The surface covered by this binder is part greasy helix, part charged loop. The target is an ABC transporter domain-containing protein from unclassified Nesterenkonia, and the sequence shown may be one domain of it. The binder is a 65-residue minibinder. Every structure and binding effect described here was computed, and none was measured in a laboratory.

Target sequence: MDVLCRRAAVSAGGVTMLAPLDADLPAGLLSAVSGPNGSGKSTLLSVIAGRRPLSSGLCLVDGRPPDETSGRFREAVASFIDTPPLARDLTVREQLAVVGASWWADRDPWAGADDQLIALDAAHLSGRFIHELSAGELQLVMLALTCHRPSSLLLLDEPERHLDEERITQLGALLKHRAQAGTTVVVATHDHRLLEQADRRICLAAADRTP

Starting binder sequence: DRVEDLFEFLKKLIDRIVDPDSIMAIIEYIKTDWSDEEFEELHKLLEKKYKKAKKKEKKKKKKKK

Backbone model:
């Protein structure tokens, strides 16, 4: 599932959120979106996820505009943008099991939840509730939930946040492997360890407006 | 029947969720185009709980004013 942008721009209230962008994010590759804070990294991912409309230009996901009202689009696209809400009344393992069961009727959702946590070196969090997690542990759980469902396009906004160097390196390798397995992965990041893993880099310029 | 036992267990887990933001979090991650009757029932349960939670949230806002 590829992404094509042609002069894609977003403005709100006279403020440029994303300057006009031409970009190709090829199917099955790990692409990194870099640039200074305020350059539009999160805005671009929100456009691709169908959560924010363009002001002008074009953005196509698999040849069509993003449309989060489309079942086809929602089944294909998983995103970790902003801090998603989490179910405080369930353990980490229980939340992953609910996600897995909704996607795979013929698999053991408990084993699937355990495998997902093992893949992120987070099995020790299995029995914890959200309020019992540190910021870094919460980040791992949010990544686990986002990555646990199937997707053709995976959008991650600063997934390295709150993680130490070893975990960031492991994350980069996992995302690369996911792309090699056929998922299109787009990561907004300034971390050199994630940038070095990317097959494609898109560098966003600072907005034309000076403060 | 094993699928049915799992479905009933998951239904009990979803029933424990009362916060509208938590309900939206589950909806964010689950499949929404279900062809299986049991999973469509889970989706309907989540939508019903969300609407109920939003109504309760609006009543709290009115009482604070």
């Amino acid at each position: 599932m590829d992404v094509l942008c042609r002069r894609a721009a977003v403005s709100a209230g006279g403020v440029t959120m994303l300057a006009p962008l031409d970009a190709d994010l090829p199917a099955g590759l790990l692409s990194a979106v870099s640039g200074p804070n305020g350059s539009g990294k999160s805005t671009l991912l929100s456009v691709i996820a169908g959560r924010r409309p363009l002001s002008s230009g074009l953005c196509l996901v698999d040849g069509r505009p993003p449309d989060e009202t489309s079942g086809r689009f929602r089944e294909a696209v998983a995103s970790f943008i902003d801090t998603p809400p989490l179910a405080r009344d369930l353990t980490v393992r229980e939340q992953l099991a609910v996600v897995g069961a909704s996607w795979w009727a013929d698999r053991d959702p408990w084993a699937g939840a355990d495998d997902q946590l093992i893949a992120l070196d987070a099995a020790h969090l299995s029995g914890r509730f959200i309020h019992e997690l540190s910021a870094g542990e919460l980040q791992l759980v949010m990544l686990a939930l986002t990555c646990h469902r199937p997707s053709s396009l995976l959008l991650l906004d600063e997934p390295e946040r709150h993680l130490d160097e070893e975990r960031i390196t492991q994350l980069g390798a996992l995302l690369k492997h996911r792309a090699q397995a056929g998922t299109t992965v787009v990561v907004a990041t300034h971390d050199h360890r994630l940038l070095e893993q990317a097959d494609r880099r898109i560098c966003l310029a600072a907005a034309d407006r000076t403060p | 029947d094993r699928v049915e036992d799992l479905f009933e267990f998951l239904k009990k887990l979803i029933d424990r969720i009362v916060d509208p933001d938590s309900i939206m979090a589950i909806i964010e991650y689950i499949k929404t185009d279900w062809s299986d009757e049991e999973f469509e029932e889970l989706h309907k349960l989540l939508e019903k709980k969300y609407k109920k939670a939003k109504k309760k949230e609006k009543k709290k806002k009115k009482k604070k004013k």

On the target, A97, V98, A101 and S102 line a helix, with W103 at its end and P109 and W110 nearby. Beside them runs a loop from P85 to T91, containing R88 and D89, while R74 and E75 add charge at another edge. In the starting design, the binder's first helix laid F9, L10 and L13 on the greasy part, its R16–D19 loop met the target's loop, and its second helix crossed both regions.

The first mutant carried three mutations: L to R at position 10, R to Q at position 16 and S to Y at position 22. L10 had touched V98, R16 had formed a salt bridge with E94, and S22 had sat against A87. Predicted binding was greatly reduced, and the model settled on no reliable bound arrangement, so there were no new contacts to read. Placing a charge at greasy V98 while removing one opposite E94 may have contributed, but the mutations could not be separated.

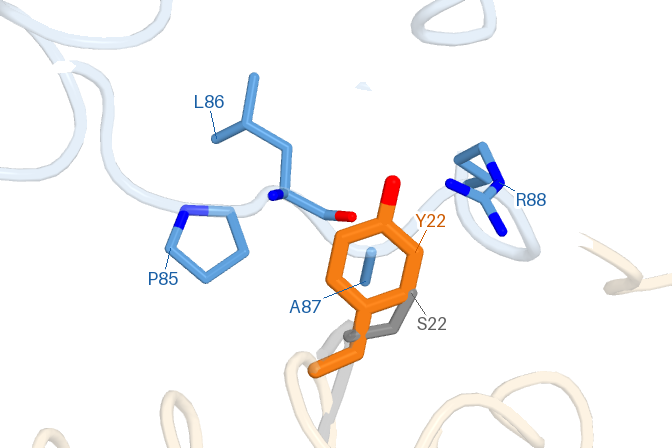
S to Y at position 22, laid onto the earlier design's pose, near P85, L86, A87 and R88, with the old side chain gray, the new one orange and the target blue. Each close-up shows one of several predicted models, with close polar atoms joined by dashes; the text follows the consensus of the predictions, so the two can differ.

The next mutant, again built on the starting design, combined F to D at position 9, where F9 had packed against W110, with S to A at position 22, beside A87. It came out behind in the prediction. A22 kept its contact with A87, but D9 hardly reached W110, and T32 lost its hydrogen bond to R74. A small, charged side chain is probably a poor substitute for an aromatic ring beside W110, though the pair was tested together.

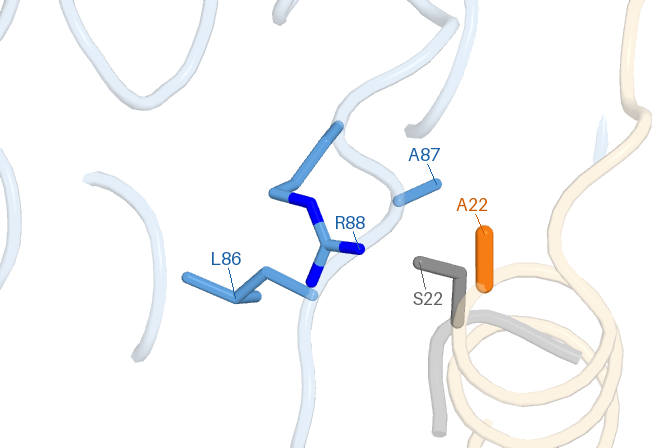
S to A at position 22, near L86, A87 and R88.

V to N at position 18 was tried alone. V18 sat in the binder's loop, where its backbone formed a hydrogen bond to D89. The mutation was predicted to be neutral, so the starting design stayed in place. N18 came only marginally near D89, which suggests that this one contact carried little weight in that pose.

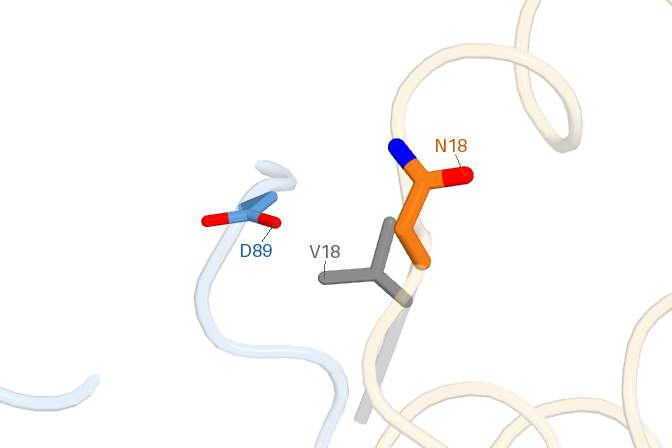
V to N at position 18, near D89.

L to V at position 10 was also a single mutation, replacing the side chain that rested on V98. Predicted binding was essentially unchanged, and the starting design was kept. V10 made no lasting contact with the target, perhaps because it is smaller, so L10's touch on V98 seems to have been worth little by itself.

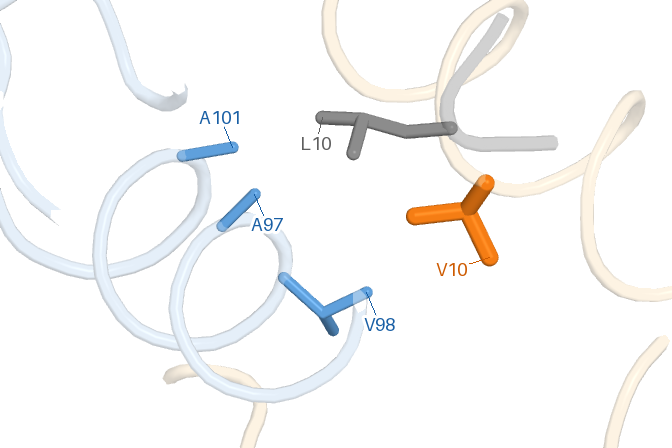
L to V at position 10, near A97, V98 and A101.

Another mutant of the starting design paired I to V at position 17 with Y to M at position 29. I17 had packed on L90; Y29 had covered V99 and L145, and its backbone had bonded to W103. This pair was predicted to improve binding and became the best design so far. V17 touched D89 as well as L90, while M29 packed on Q95 and V99 and kept the backbone bond. Elsewhere, R2's side chain gained a hydrogen bond to the backbone of A105. Methionine's greasy character probably suits V99, but the gain belongs to the pair.

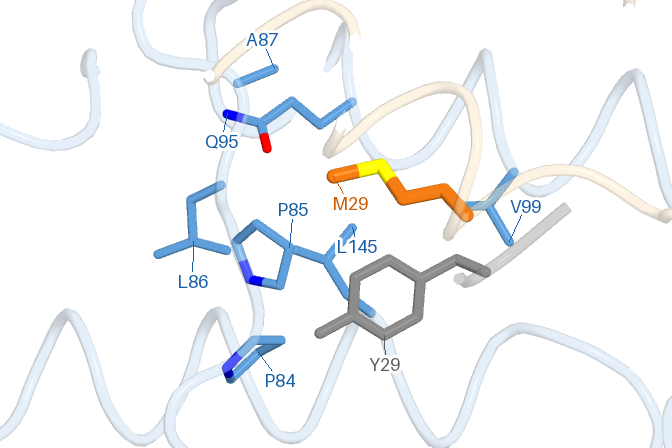
Y to M at position 29, near P84, P85, L86, A87, Q95, V99 and L145.

Onto that design went R to Q at position 2 and F to K at position 9. R2 had bonded to the backbone of A105 and lain against D106; F9 now covered A97, A101, P109 and W110. The mutant came out behind, and neither new side chain held a steady contact. Contacts from L6 to A105 and L10 to S102 also went. A charged lysine is likely a poor match for F9's greasy surroundings, but the loss of R2 may have counted too.

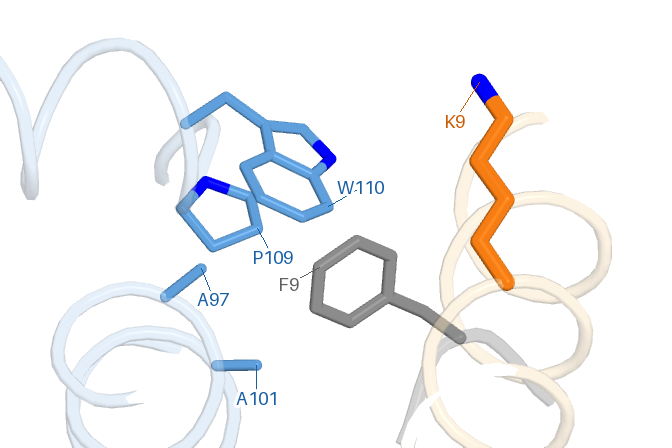
F to K at position 9, near A97, A101, P109 and W110.

T to D at position 32 was tested alone. T32, on the second helix, had a hydrogen bond to R74. The mutation was predicted to be beneficial, and this mutant became the best design so far. D32 formed a salt bridge with R74, although S22 lost its contact with D89. The likely reason is simple: a negative side chain now faced a positive one.

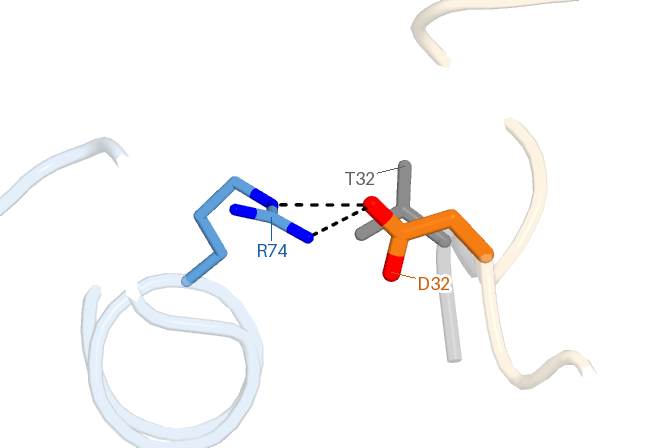
T to D at position 32, near R74.

The following mutant joined F to Y at position 9, in the pocket of A97, A101, P109 and W110, with E to D at position 28, where E28 had lain against P85. Predicted binding was reduced. Y9 gained a hydrogen bond to E94 but kept only W110 from its former packing, and D28 had no steady contact. Adding a polar group to the ring may have cost more greasy contact than the new bond repaid, though the shorter D28 could share the blame.

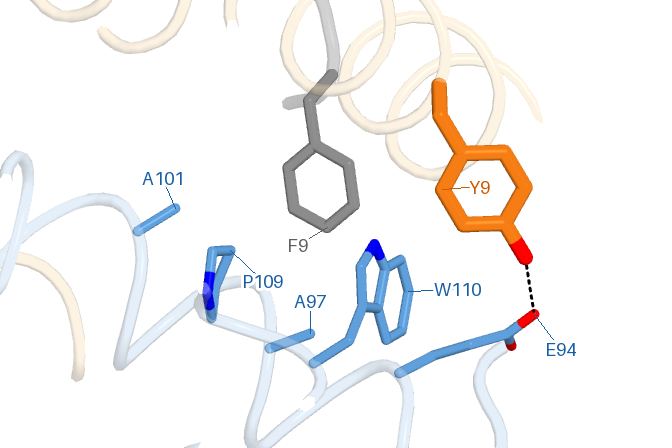
F to Y at position 9, near E94, A97, A101, P109 and W110.

Three first-helix mutations came next, on the same best design: L to M at position 6, F to K at position 9 and L to I at position 10. L6 had touched A101, F9 its usual greasy group, and L10 both V98 and A101. The mutant was predicted to be deleterious overall. M6 moved to D108 and P109, K9 scarcely met W110, and I10 held V98 and A101 while adding A97. R2 also lost its bond to A105. The charge at position 9 is the plainest suspect, not a proven one.

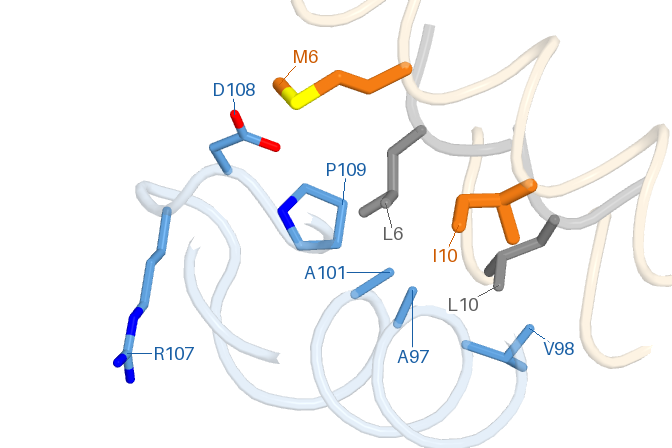
L to M at position 6 and L to I at position 10, near A97, V98, A101, R107, D108 and P109.

L to D at position 10, facing V98 and A101, was then combined with A to H at position 25, where A25 had packed on P85 and L86. Predicted binding fell sharply, and no dependable bound pose emerged. An acid among greasy residues and a larger, polar ring in place of a small alanine are both plausible causes.

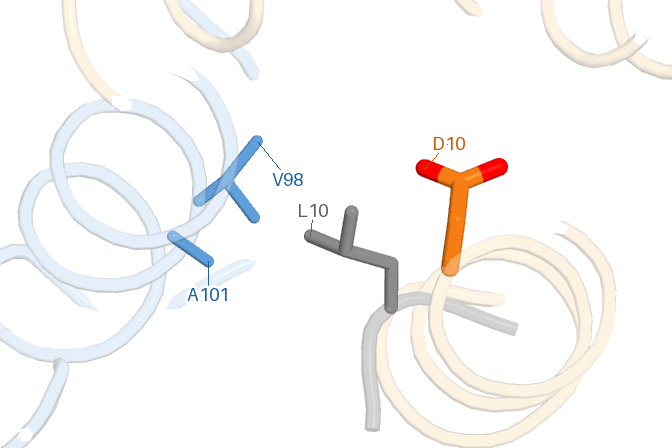
L to D at position 10, laid onto the earlier design's pose, near V98 and A101.

Another mutant took V to K at position 17, V to H at position 18 and A to Y at position 25. V17 had touched D89 and L90, V18's backbone had bonded to D89, and A25 had sat on P85 and L86. It came out far behind in the prediction, with the whole binder shifted. K17 made a salt bridge with E94, but R16 lost its own; H18 had no steady contact, and Y25 moved to A87 and R88, with a hydrogen bond to R88. Y25's size may have forced the shift, though the loop mutations could also have done so.

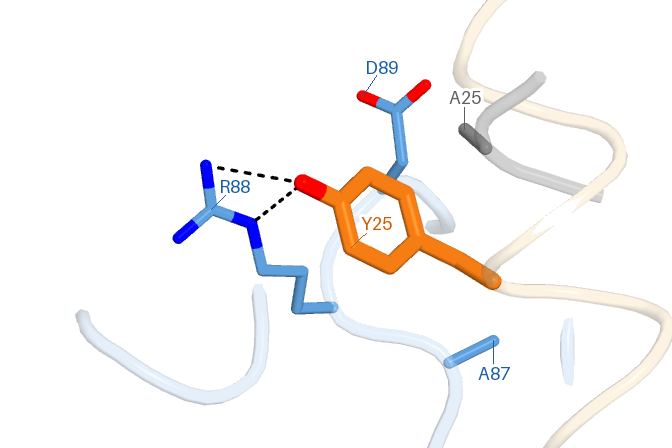
A to Y at position 25, with the old binder laid onto the new pose, near A87, R88 and D89.

D to A at position 33 and A to V at position 53 followed. D33 had sat close to the target's E75, two like charges together, while A53 touched nothing on the target. The mutant came out ahead and became the best design so far. A33 packed on S102 and W103, and V53 still made no contact. R2's side-chain bond moved to the backbone of S102, and S22 gained one to the backbone of D89. Relief of the repulsion at E75 is a reasonable inference, but the two mutations were not separated.

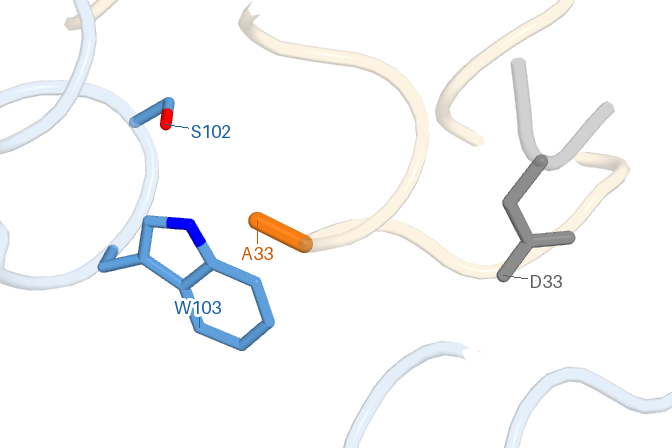
D to A at position 33, with the old binder laid onto the new pose, near S102 and W103.

On this design, one mutant changed L to Y at position 6, L to K at position 13 and D to W at position 32. L6 had packed on A101 and S102, L13 on E94 and W110, and D32 on R74 and W103, with a salt bridge to R149. Binding was predicted to be strongly impaired. Y6 reached A105, R107 and P109 while keeping A101, K13 paired with E94, and W32 still touched R74 and W103. The new contacts did not make up the difference; losing D32's negative charge near two arginines may be one reason.

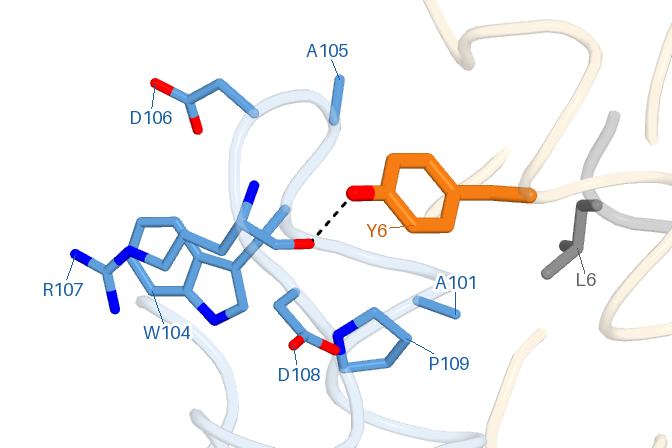
L to Y at position 6, near A101, W104, A105, D106, R107, D108 and P109.

L to F at position 10, against V98, was paired with V to P at position 17, beside D89. Predicted binding was again much reduced. F10 stayed on V98, but P17 lost D89, and so did the backbone of V18. These contacts only partly explain the result, since losing most of V18's contact had been neutral earlier; F10's extra size may also have mattered.

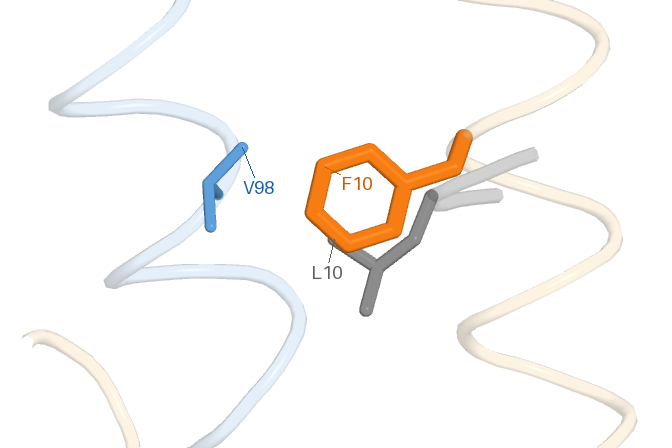
L to F at position 10, near V98.

M to R at position 29 was tested alone. M29 had lain among L86, Q95, V98 and V99. The mutation was predicted to be highly deleterious. R29 touched only V99 and L145, and a charged side chain in such a greasy spot is the likely cause.

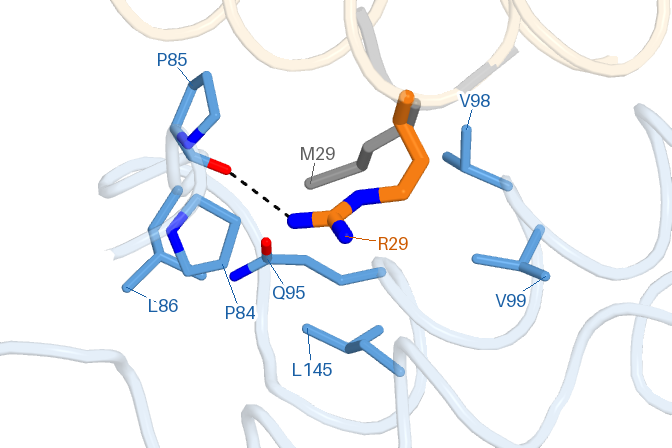
M to R at position 29, near P84, P85, L86, Q95, V98, V99 and L145.

L to K at position 13 was now tried by itself, replacing the contacts with E94 and W110. Predicted binding dropped steeply, and the pose shifted. K13 bonded to the backbone of D89 and packed on L90, R2 swapped its bond to S102 for a salt bridge with D108, and L6 left A101 and S102 for A97. Trading a greasy side chain for a charged one probably weakened the first helix's seat.

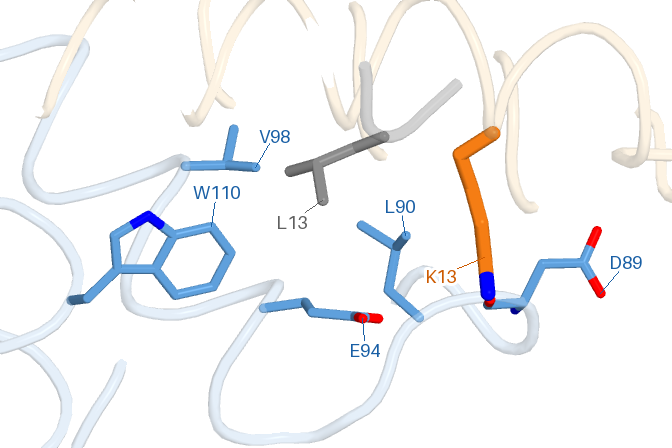
L to K at position 13, near D89, L90, E94, V98 and W110.

The next mutant combined L to M at position 6, on A101 and S102; V to E at position 18, whose backbone bonded to D89; and E to K at position 41, which had no target contact. Predicted binding was improved, and this mutant became the best design so far. M6 and the backbone of E18 kept their contacts, and K41 still had none. L13 gained L90 and W34 gained a hydrogen bond to S102, while L10 left V98. The contacts do not show which mutation helped.

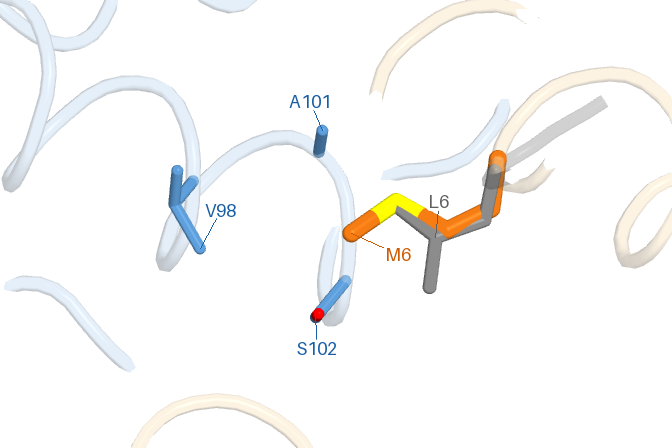
L to M at position 6, near V98, A101 and S102.

I to V at position 30 was a single mutation at a side chain packed on S102. It came out behind in the prediction. V30 still touched S102, but W34 lost both its hydrogen bond and its packing there, and L13 lost L90. The smaller side chain perhaps filled the space less well.

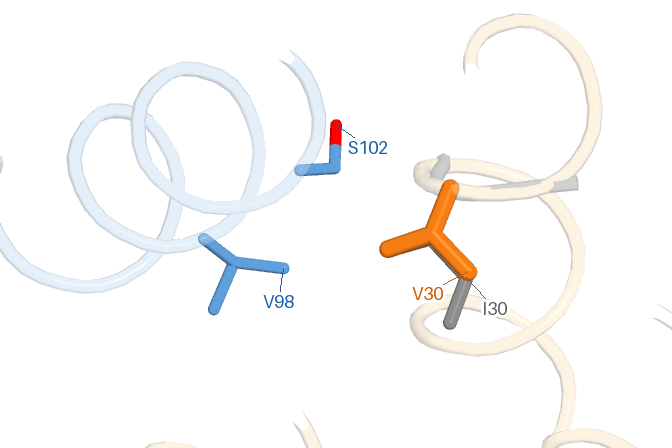
I to V at position 30, near V98 and S102.

The best design overall was therefore the mutant that added M6, E18 and K41 to the earlier gains V17, M29, D32, A33 and V53. It was predicted to bind far better than the starting design, with a confidently modelled interface.

Final binder sequence: DRVEDMFEFLKKLIDRVEDPDSIMAIIEMIKDAWSDEEFEKLHKLLEKKYKKVKKKEKKKKKKKK

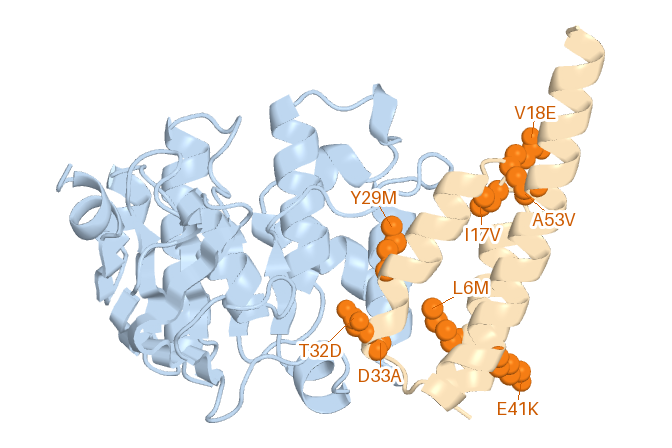
The whole final complex, with the target pale blue, the binder pale orange and the side chains that differ from the start shown as orange spheres.

For this target, the predictions favor a greasy core with charges matched around it. Position 9 wants a plain aromatic: F9 covers A97, V98, A101, P109 and W110, and every mutant with D, K or Y there fell behind, though always alongside another mutation. Position 13 wants a greasy leucine, since lysine alone was costly. Position 29 favors methionine over a charged arginine, and position 30 favors isoleucine over the smaller valine.

At the charged edge, position 32 wants an acid facing R74, a gain seen in isolation. Position 33 seems better without an acid near E75, and R16 is worth keeping opposite E94, though both rest on combined mutations. Position 25 appears to need something small beside P85 and L86, as both mutants with larger rings there did poorly.

Other positions call for caution. Position 10 tolerated valine, but mutants carrying a charge or phenylalanine there fell far behind. Methionine at position 6 appeared in one losing and one winning combination, so its value depends on its surroundings. Above all, avoid putting charge into the greasy patch, bulk beside P85 and L86, or an acid beside E75.